Engineer: The target is human interleukin-27 subunit beta, fibronectin type-III domain: PPEGVRLSPLAERQLQVQWEPPGSWPFPEIFSLKYWIRYKRQGAARFHRVGPIEATSFILRAVRPRARYYVQVAAQDLTDYGELSDWSLPATATMSL

The starting minibinder is: PPPYYENDEGDDPEDLYALAMLWAGVPDERARRQAITEIVRFLEKNGGADPAHLAELRAILAQ

Computed backbone of the complex, before any changes:
């Protein structure tokens, strides 16, 4: 799974999510991983998933003020099928303002 | 893989609008369009969504 998932609140109700590729990835220059982000606002019924993206950061937009969010990231092999990694450890942030 | 958005009976229309706006930033046009379309269908079926939000999402789909 991706490592070092961290959340940084940005101004204007945005939450930046950053992470590192899985530590066991041997040849980053030859190919890229796709990533899926899932998140859940505290009180919501279930996680929602967005992706795939090839970057190692993503900005959650239109987050609610004073809401708490849980975020996890998973990597997927370029083969596109069935090989989604385990979800990362959850990172959490509470939006101010 | 499962649909990009599954019917989620517990979701608040405001949360679904936010999810759709996140999908608007996904570079994969096919995935983006499919996810936003499914969210709009759900919001229209269940009601309660702000009409301005639905109009914005439909405008994104028209691009």
């Amino acid at each position: 799974p991706p490592e070092g998932v961290r959340l940084s609140p940005l101004a204007e109700r945005q939450l930046q999510v950053q992470w590192e590729p899985p530590g066991s990835w041997p040849f980053p220059e030859i190919f890229s991983l796709k990533y899926w982000i899932r998140y859940k606002r505290q009180g919501a019924a279930r996680f929602h998933r967005v992706g795939p993206i090839e970057a190692t950061s993503f900005i959650l937009r239109a987050v609610r003020p004073r809401a708490r969010y849980y975020v996890q990231v998973a990597a997927q092999d370029l083969t596109d099928y069935g090989e989604l990694s385990d979800w990362s450890l959850p990172a959490t942030a509470t939006m101010s303002l | 893989p499962p649909p990009y958005y599954e019917n989620d009976e517990g979701d608040d229309p405001e949360d679904l609008y936010a999810l759709a706006m996140l999908w608007a930033g996904v570079p994969d046009e096919r995935a983006r369009r499919q996810a936003i379309t499914e969210i709009v269908r759900f919001l229209e079926k269940n009601g309660g969504a702000d009409p301005a939000h639905l109009a914005e999402l439909r405008a994104i789909l028209a691009q």

Analyst: All structures and binding changes here are computed, and none is confirmed by measurement.

Engineer: The binder's Glu14, in helix 1, rests against the target's Arg64 and forms a salt bridge with it. Is predicted binding worse or better with E14D?

Analyst: Worse. The variant has no reliable placement on the target. Aspartate keeps the charge but is one carbon shorter, so reach may matter. The starting design remains the baseline.

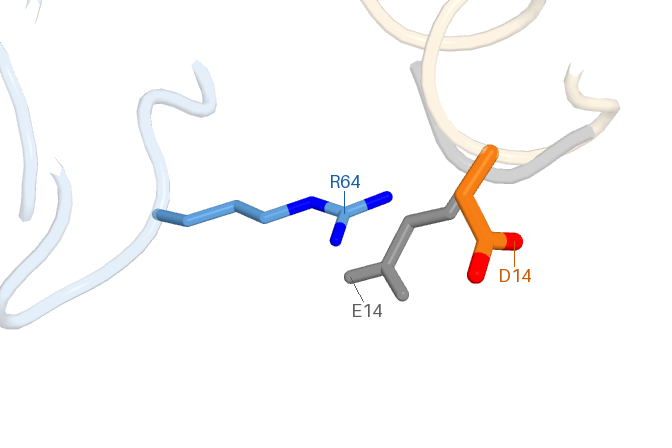
E14D overlaid on the baseline pose near target Arg64, with the old side chain gray, the new orange and target residues blue. The close-ups each come from a single predicted structure, whose polar contacts are dashed; the discussion ignores those that don't recur across predictions.

Engineer: Loop residue Glu6 grazes target Arg46, and Ala18 in helix 1 grazes target Tyr39, Arg61 and Ala62. Does E6Q with A18F sacrifice binding strength?

Analyst: No, predicted strength is preserved. Gln6 makes a backbone hydrogen bond to Arg46 and Phe18 leans on Ala62, without evident net benefit. Neither edit is kept.

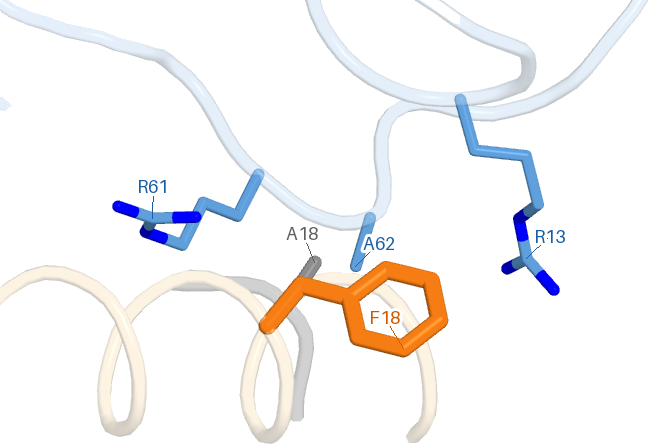
A18F beside target Arg13, Arg61 and Ala62.

Engineer: Asp15 in helix 1 forms salt bridges with target Arg41 and Arg64. Does a variant combining D15Q with E6V, at that lightly engaged loop position, lose affinity?

Analyst: Yes, predicted affinity is lost, and the binding arrangement becomes uncertain. Removing a negative charge between two arginines is a plausible cause, but this step cannot separate the edits.

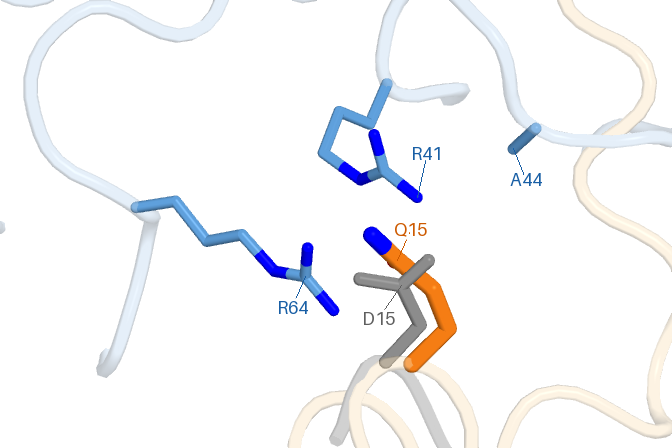
D15Q overlaid on the baseline pose near target Arg41, Ala44 and Arg64.

Engineer: Trp23 in helix 1 lies against target strand residues Val50 and Gly51. Hypothetically, would W23L make binding worse or better?

Analyst: Worse, by prediction, with no dependable pose. Glycine leaves the strand's backbone exposed, and a broad, flat ring probably covers it better than leucine can.

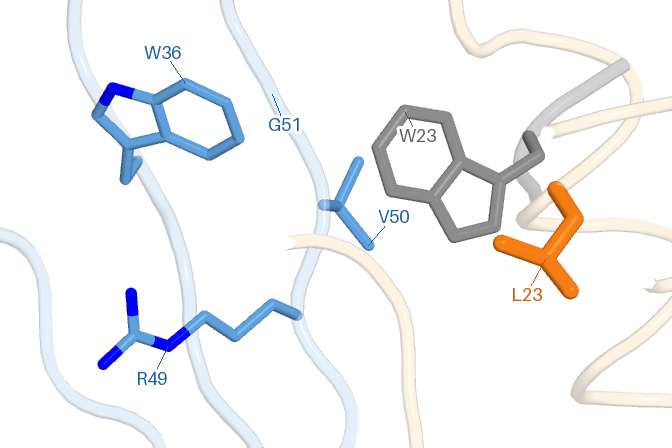
W23L beside target Trp36, Arg49, Val50 and Gly51.

Engineer: D15H alone replaces the aspartate bridging target Arg41 and Arg64. Is this variant going to bind worse?

Analyst: Yes, it is expected to, and its placement is unresolved. Histidine is bulkier and mostly neutral, so it likely suits the arginine pair poorly.

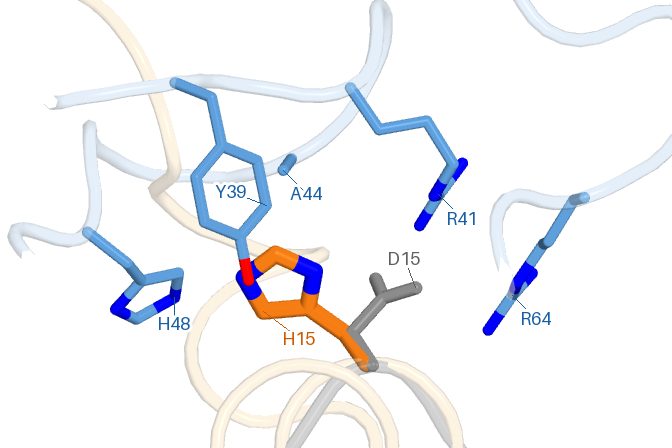
D15H overlaid on the baseline pose near target Arg41, His48 and Arg64.

Engineer: Leu22 in helix 1 contacts target Tyr39, Phe58, Leu60 and Arg61. I'm curious whether L22T leaves the target bound more firmly than the baseline does.

Analyst: Yes, far more firmly in the prediction, and it becomes the baseline. Thr22 nestles against target Val50, Phe58 and Leu60 and hydrogen-bonds to Arg61's backbone. The binder's Met21, Val26 and Asp28 gain contacts with target Ala62, Phe58 and Pro52, respectively. A small hydroxyl-bearing side chain probably satisfies the strand's backbone while letting the helix settle closer.

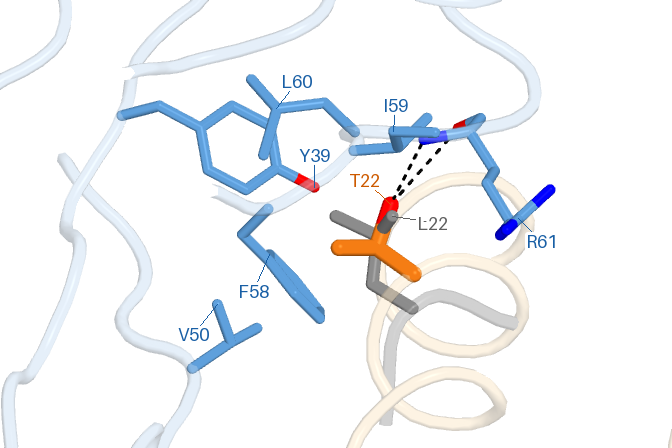
L22T among target Tyr39, Val50, Phe58, Leu60 and Arg61.

Engineer: Thr22 now holds that hydrogen bond, and its helix neighbor Met21 touches target Ala62. Is binding worse or better with M21Q and T22L?

Analyst: Far worse, as computed. Gln21 makes a backbone hydrogen bond to target Arg61, but Leu22 reverts to its old contacts, and the binder's Tyr17 leaves Ala62. Given the previous step, losing the hydroxyl is the likely cause, though Gln21 may contribute.

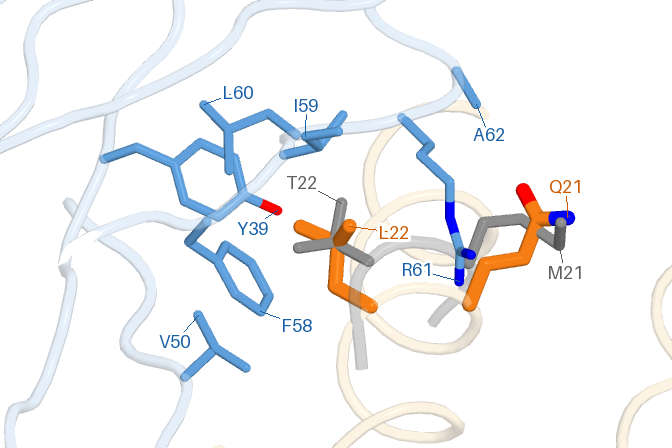
T22L and M21Q near target Phe58, Leu60, Arg61 and Ala62.

Engineer: Asp15 still pairs with target Arg41 and Arg64. Does D15S sacrifice binding strength?

Analyst: Yes, modelled strength is sacrificed. Ser15 hydrogen-bonds to both arginines, while the binder's Glu6 and Asp8 lose salt bridges to target Arg46. Neutral hydrogen bonds apparently cannot replace the charge here.

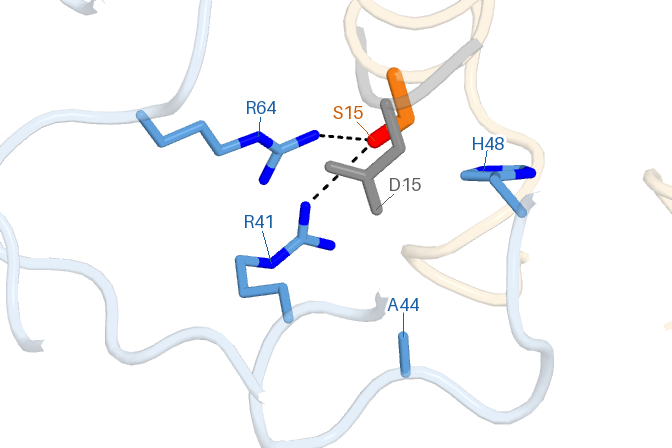
D15S near target Arg41, Ala44, His48 and Arg64.

Engineer: Does the M21L variant, changing the methionine against target Ala62, lose affinity?

Analyst: No, predicted affinity is preserved. Leu21 only brushes target Arg61 and Ala62, suggesting that methionine's contact adds little. The baseline keeps Met21.

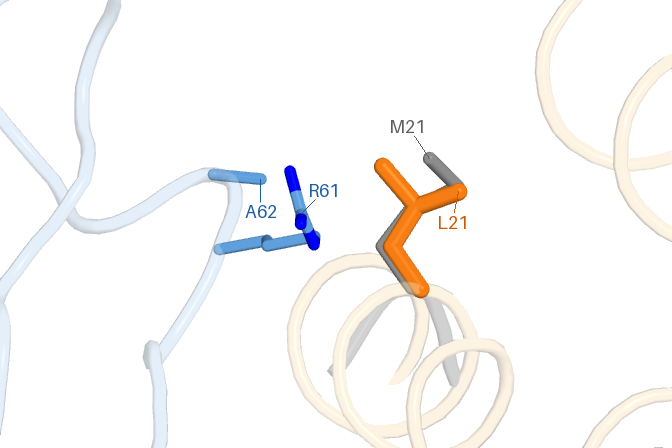
M21L beside target Arg61 and Ala62.

Engineer: Pro1 begins the binder's opening loop and has no lasting target contact. Would P1G make binding worse or better?

Analyst: Better, by prediction, so Gly1 joins the baseline. It has no lasting contact either, so the contacts don't explain the gain.

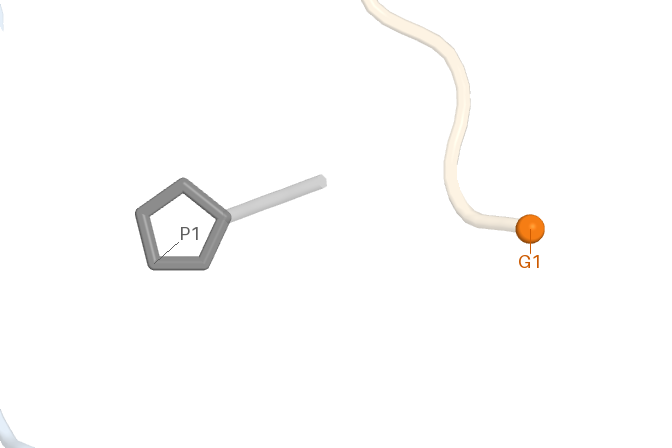
P1G, with the old binder overlaid on the new pose and no target residue close enough to draw.

Engineer: Tyr5, in the same loop, sits against target His48. Is the Y5A variant going to bind worse?

Analyst: No, it is expected to bind about equally. Ala5 makes no steady contact, the binder's Tyr4 leaves target Trp36, and its Asp8 leaves target Arg46. These loop contacts seem dispensable. The baseline stands.

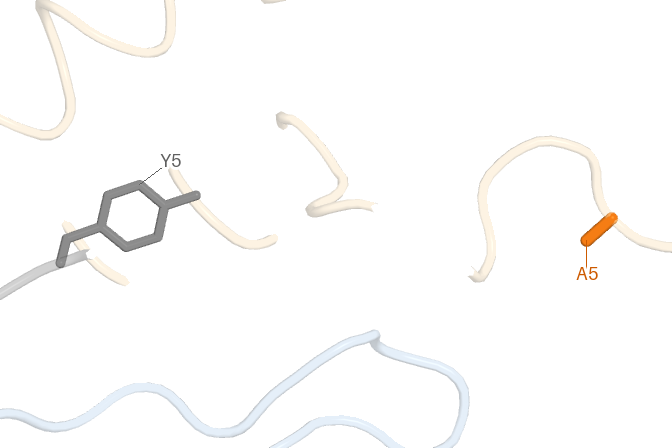
Y5A, with the old binder overlaid on the new pose and no target residue close enough to draw.

Engineer: Leu16 in helix 1 only skims target His48. I'm curious whether L16F leaves the target bound more firmly.

Analyst: No, less firmly in the prediction. Phe16 does press against His48, but the binder's Tyr4, Tyr5 and Asp8 lose their packing with target Trp36, His48 and Arg46. Similar losses are tolerated with Y5A, so they alone don't explain this. The larger ring may simply fit poorly.

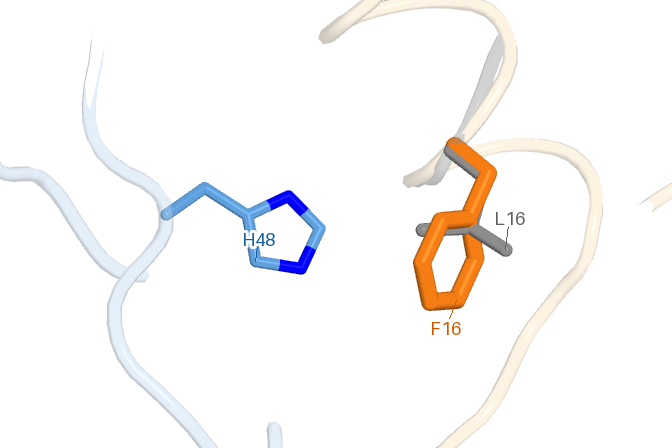
L16F beside target His48.

Engineer: Thr22 touches target Val50, Phe58 and Leu60 and bonds to Arg61's backbone. Is binding worse or better with T22S?

Analyst: Neither; predicted binding is about unchanged. Ser22 retains only the Leu60 contact and the hydrogen bond, suggesting that the hydroxyl matters more than threonine's methyl group. The baseline keeps Thr22.

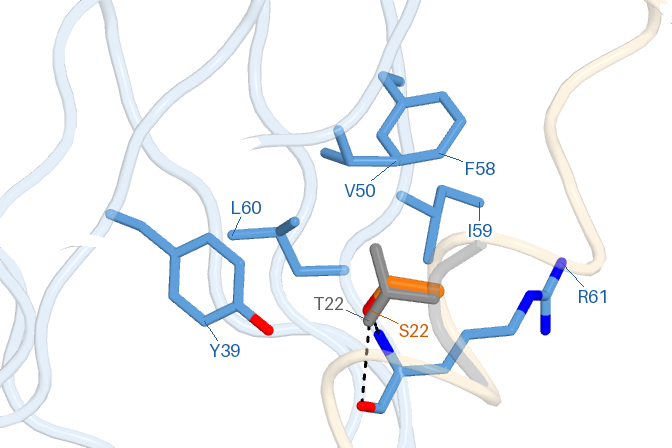
T22S among target Val50, Phe58, Leu60 and Arg61.

Engineer: Loop residue Asp12 forms a salt bridge with target Arg64, and Asp15 with both Arg41 and Arg64. Does D12Q with D15Y sacrifice binding strength?

Analyst: Yes, predicted strength drops sharply, and no trustworthy pose emerges. Two charges facing the arginines disappear, and tyrosine may crowd the site. Each edit's share is unknown.

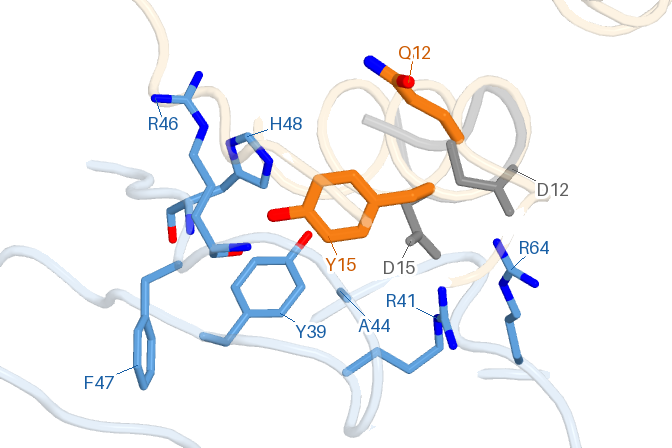
D15Y and D12Q overlaid on the baseline pose near target Arg41, Arg46, His48 and Arg64.

Engineer: Loop residue Asp11 hydrogen-bonds to target His48. Trp23 now covers target Trp36, Val50 and Gly51 and bonds to Arg49's backbone. Does the variant with D11S and W23L lose affinity?

Analyst: Yes, a great deal of predicted affinity is lost. Ser11 keeps the His48 bond, but Leu23 retains only Val50. The binder shifts, making some new contacts while its Leu19 leaves target Tyr39 and its Thr22 leaves Val50. Since W23L also fares worse alone, losing the ring and its hydrogen-bond donor probably contributes.

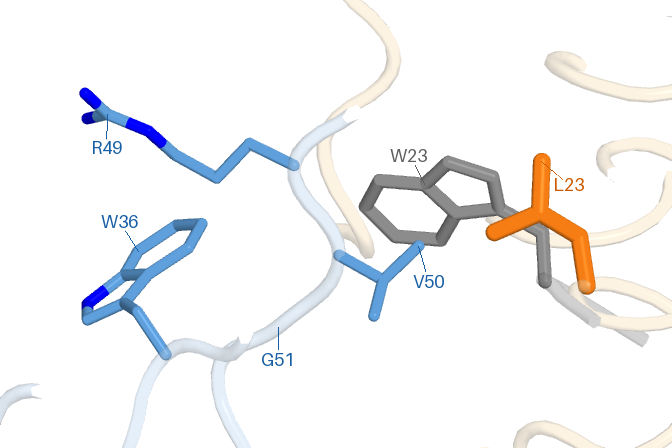
W23L near target Trp36, Arg49, Val50 and Gly51.

Engineer: Tyr5 rests on target His48, and Ala31 in helix 2 grazes target Gly51 and Pro52. Would Y5Q with A31K make binding worse or better?

Analyst: Neither, as modelled. Lys31 lies along Pro52 and the binder's Glu9 gains a backbone hydrogen bond to target Arg46, while Gln5 disengages and the binder's Tyr4 and Asp8 lose contacts. These changes may cancel or all be minor. Neither edit is kept.

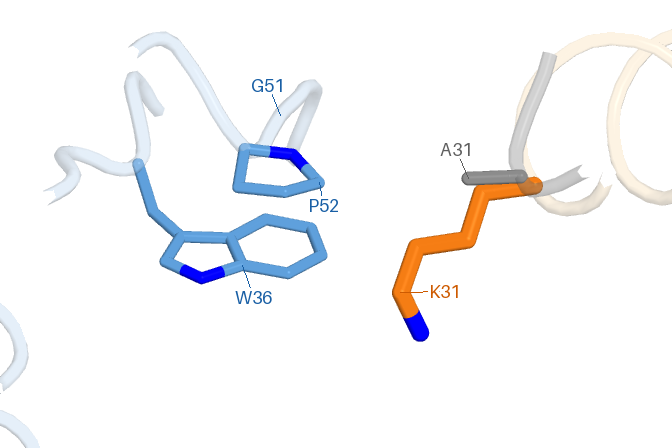
A31K beside target Trp36, Gly51 and Pro52.

Engineer: Loop residue Asp8 forms a salt bridge with target Arg46, and Thr22 bonds to target Arg61's backbone. Is the variant with D8F and T22S going to bind worse?

Analyst: No, it is expected to bind better, and both edits enter the baseline. Phe8 settles on target His48, and Ser22 keeps the hydrogen bond. The binder's Glu6 gains hydrogen bonds to target His48 and Arg49's backbone, while its Tyr4 and Tyr5 lose contacts. Because T22S alone is neutral, D8F probably drives the gain, perhaps by rearranging the loop around His48.

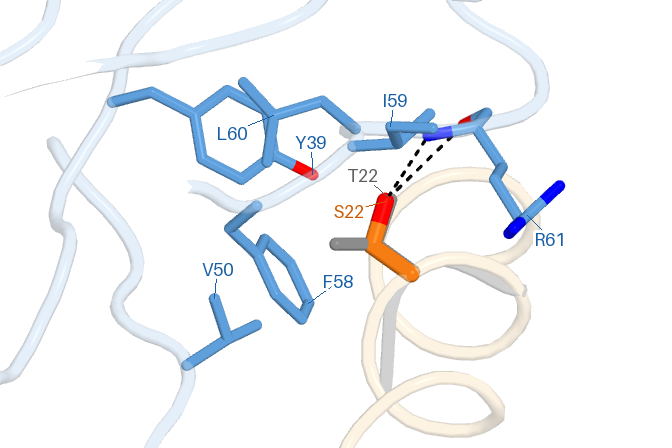
T22S near target Tyr39, Val50, Phe58, Leu60 and Arg61.

Engineer: Asp12 pairs with target Arg64, and Met21 touches target Ala62. I'm curious whether D12N with M21R leaves the target bound more firmly.

Analyst: No, far less firmly by prediction, with no credible placement. Removing an acid and adding a base could both be costly near the target's arginines, but neither edit is isolated.

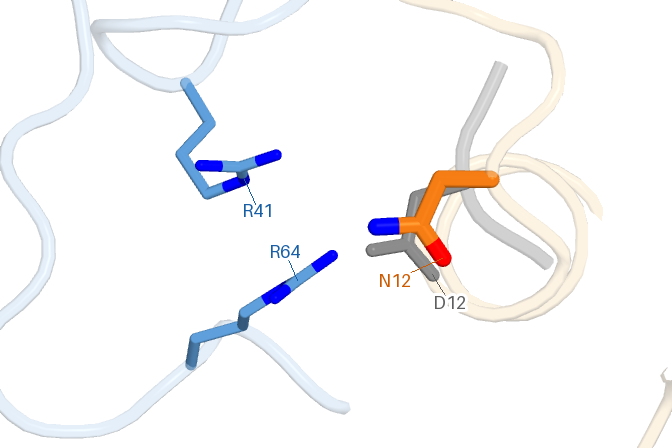
D12N overlaid on the baseline pose near target Arg41 and Arg64.

Engineer: Which design ranks highest overall?

Analyst: The one carrying P1G, D8F and serine in place of Leu22. Its interface is confidently modelled, and its predicted binding is far better than the start's: GPPYYENFEGDDPEDLYALAMSWAGVPDERARRQAITEIVRFLEKNGGADPAHLAELRAILAQ

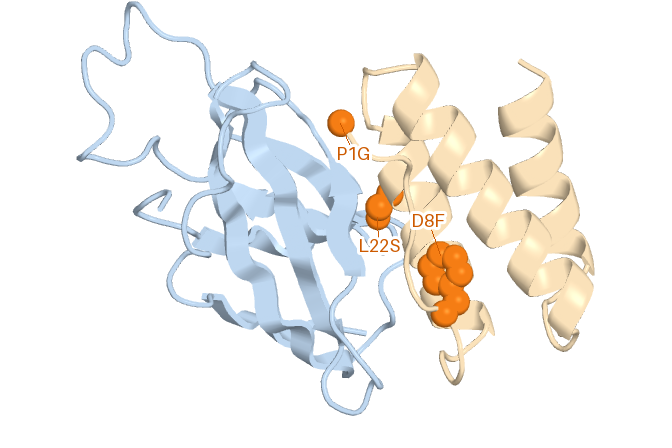
The final complex, with the target pale blue, the binder pale orange and side chains differing from the start as orange spheres.

Engineer: What does this target want from a binder?

Analyst: The predictions favor a helix anchored at positions 15, 22 and 23. Position 15 wants aspartate between target Arg41 and Arg64. Position 22 wants serine or threonine, bonding to target Arg61's backbone. Position 23 wants tryptophan, covering target Trp36, Val50 and Gly51 and bonding to Arg49's backbone.

Around these, they favor glutamate over aspartate at 14, phenylalanine at 8 against target His48, and glycine at 1, whose backbone bonds to target Asp80 in the final model. Keeping Asp12 looks prudent, though it is never changed alone. Binder positions 5, 18 and 31 tolerate the substitutions tried.

The predictions argue against neutralizing Asp15, placing leucine at 22 or 23, or enlarging Leu16 to phenylalanine. Even beside a hydrophobic patch, a small polar side chain that meets the target's backbone can outrank a larger, greasier one.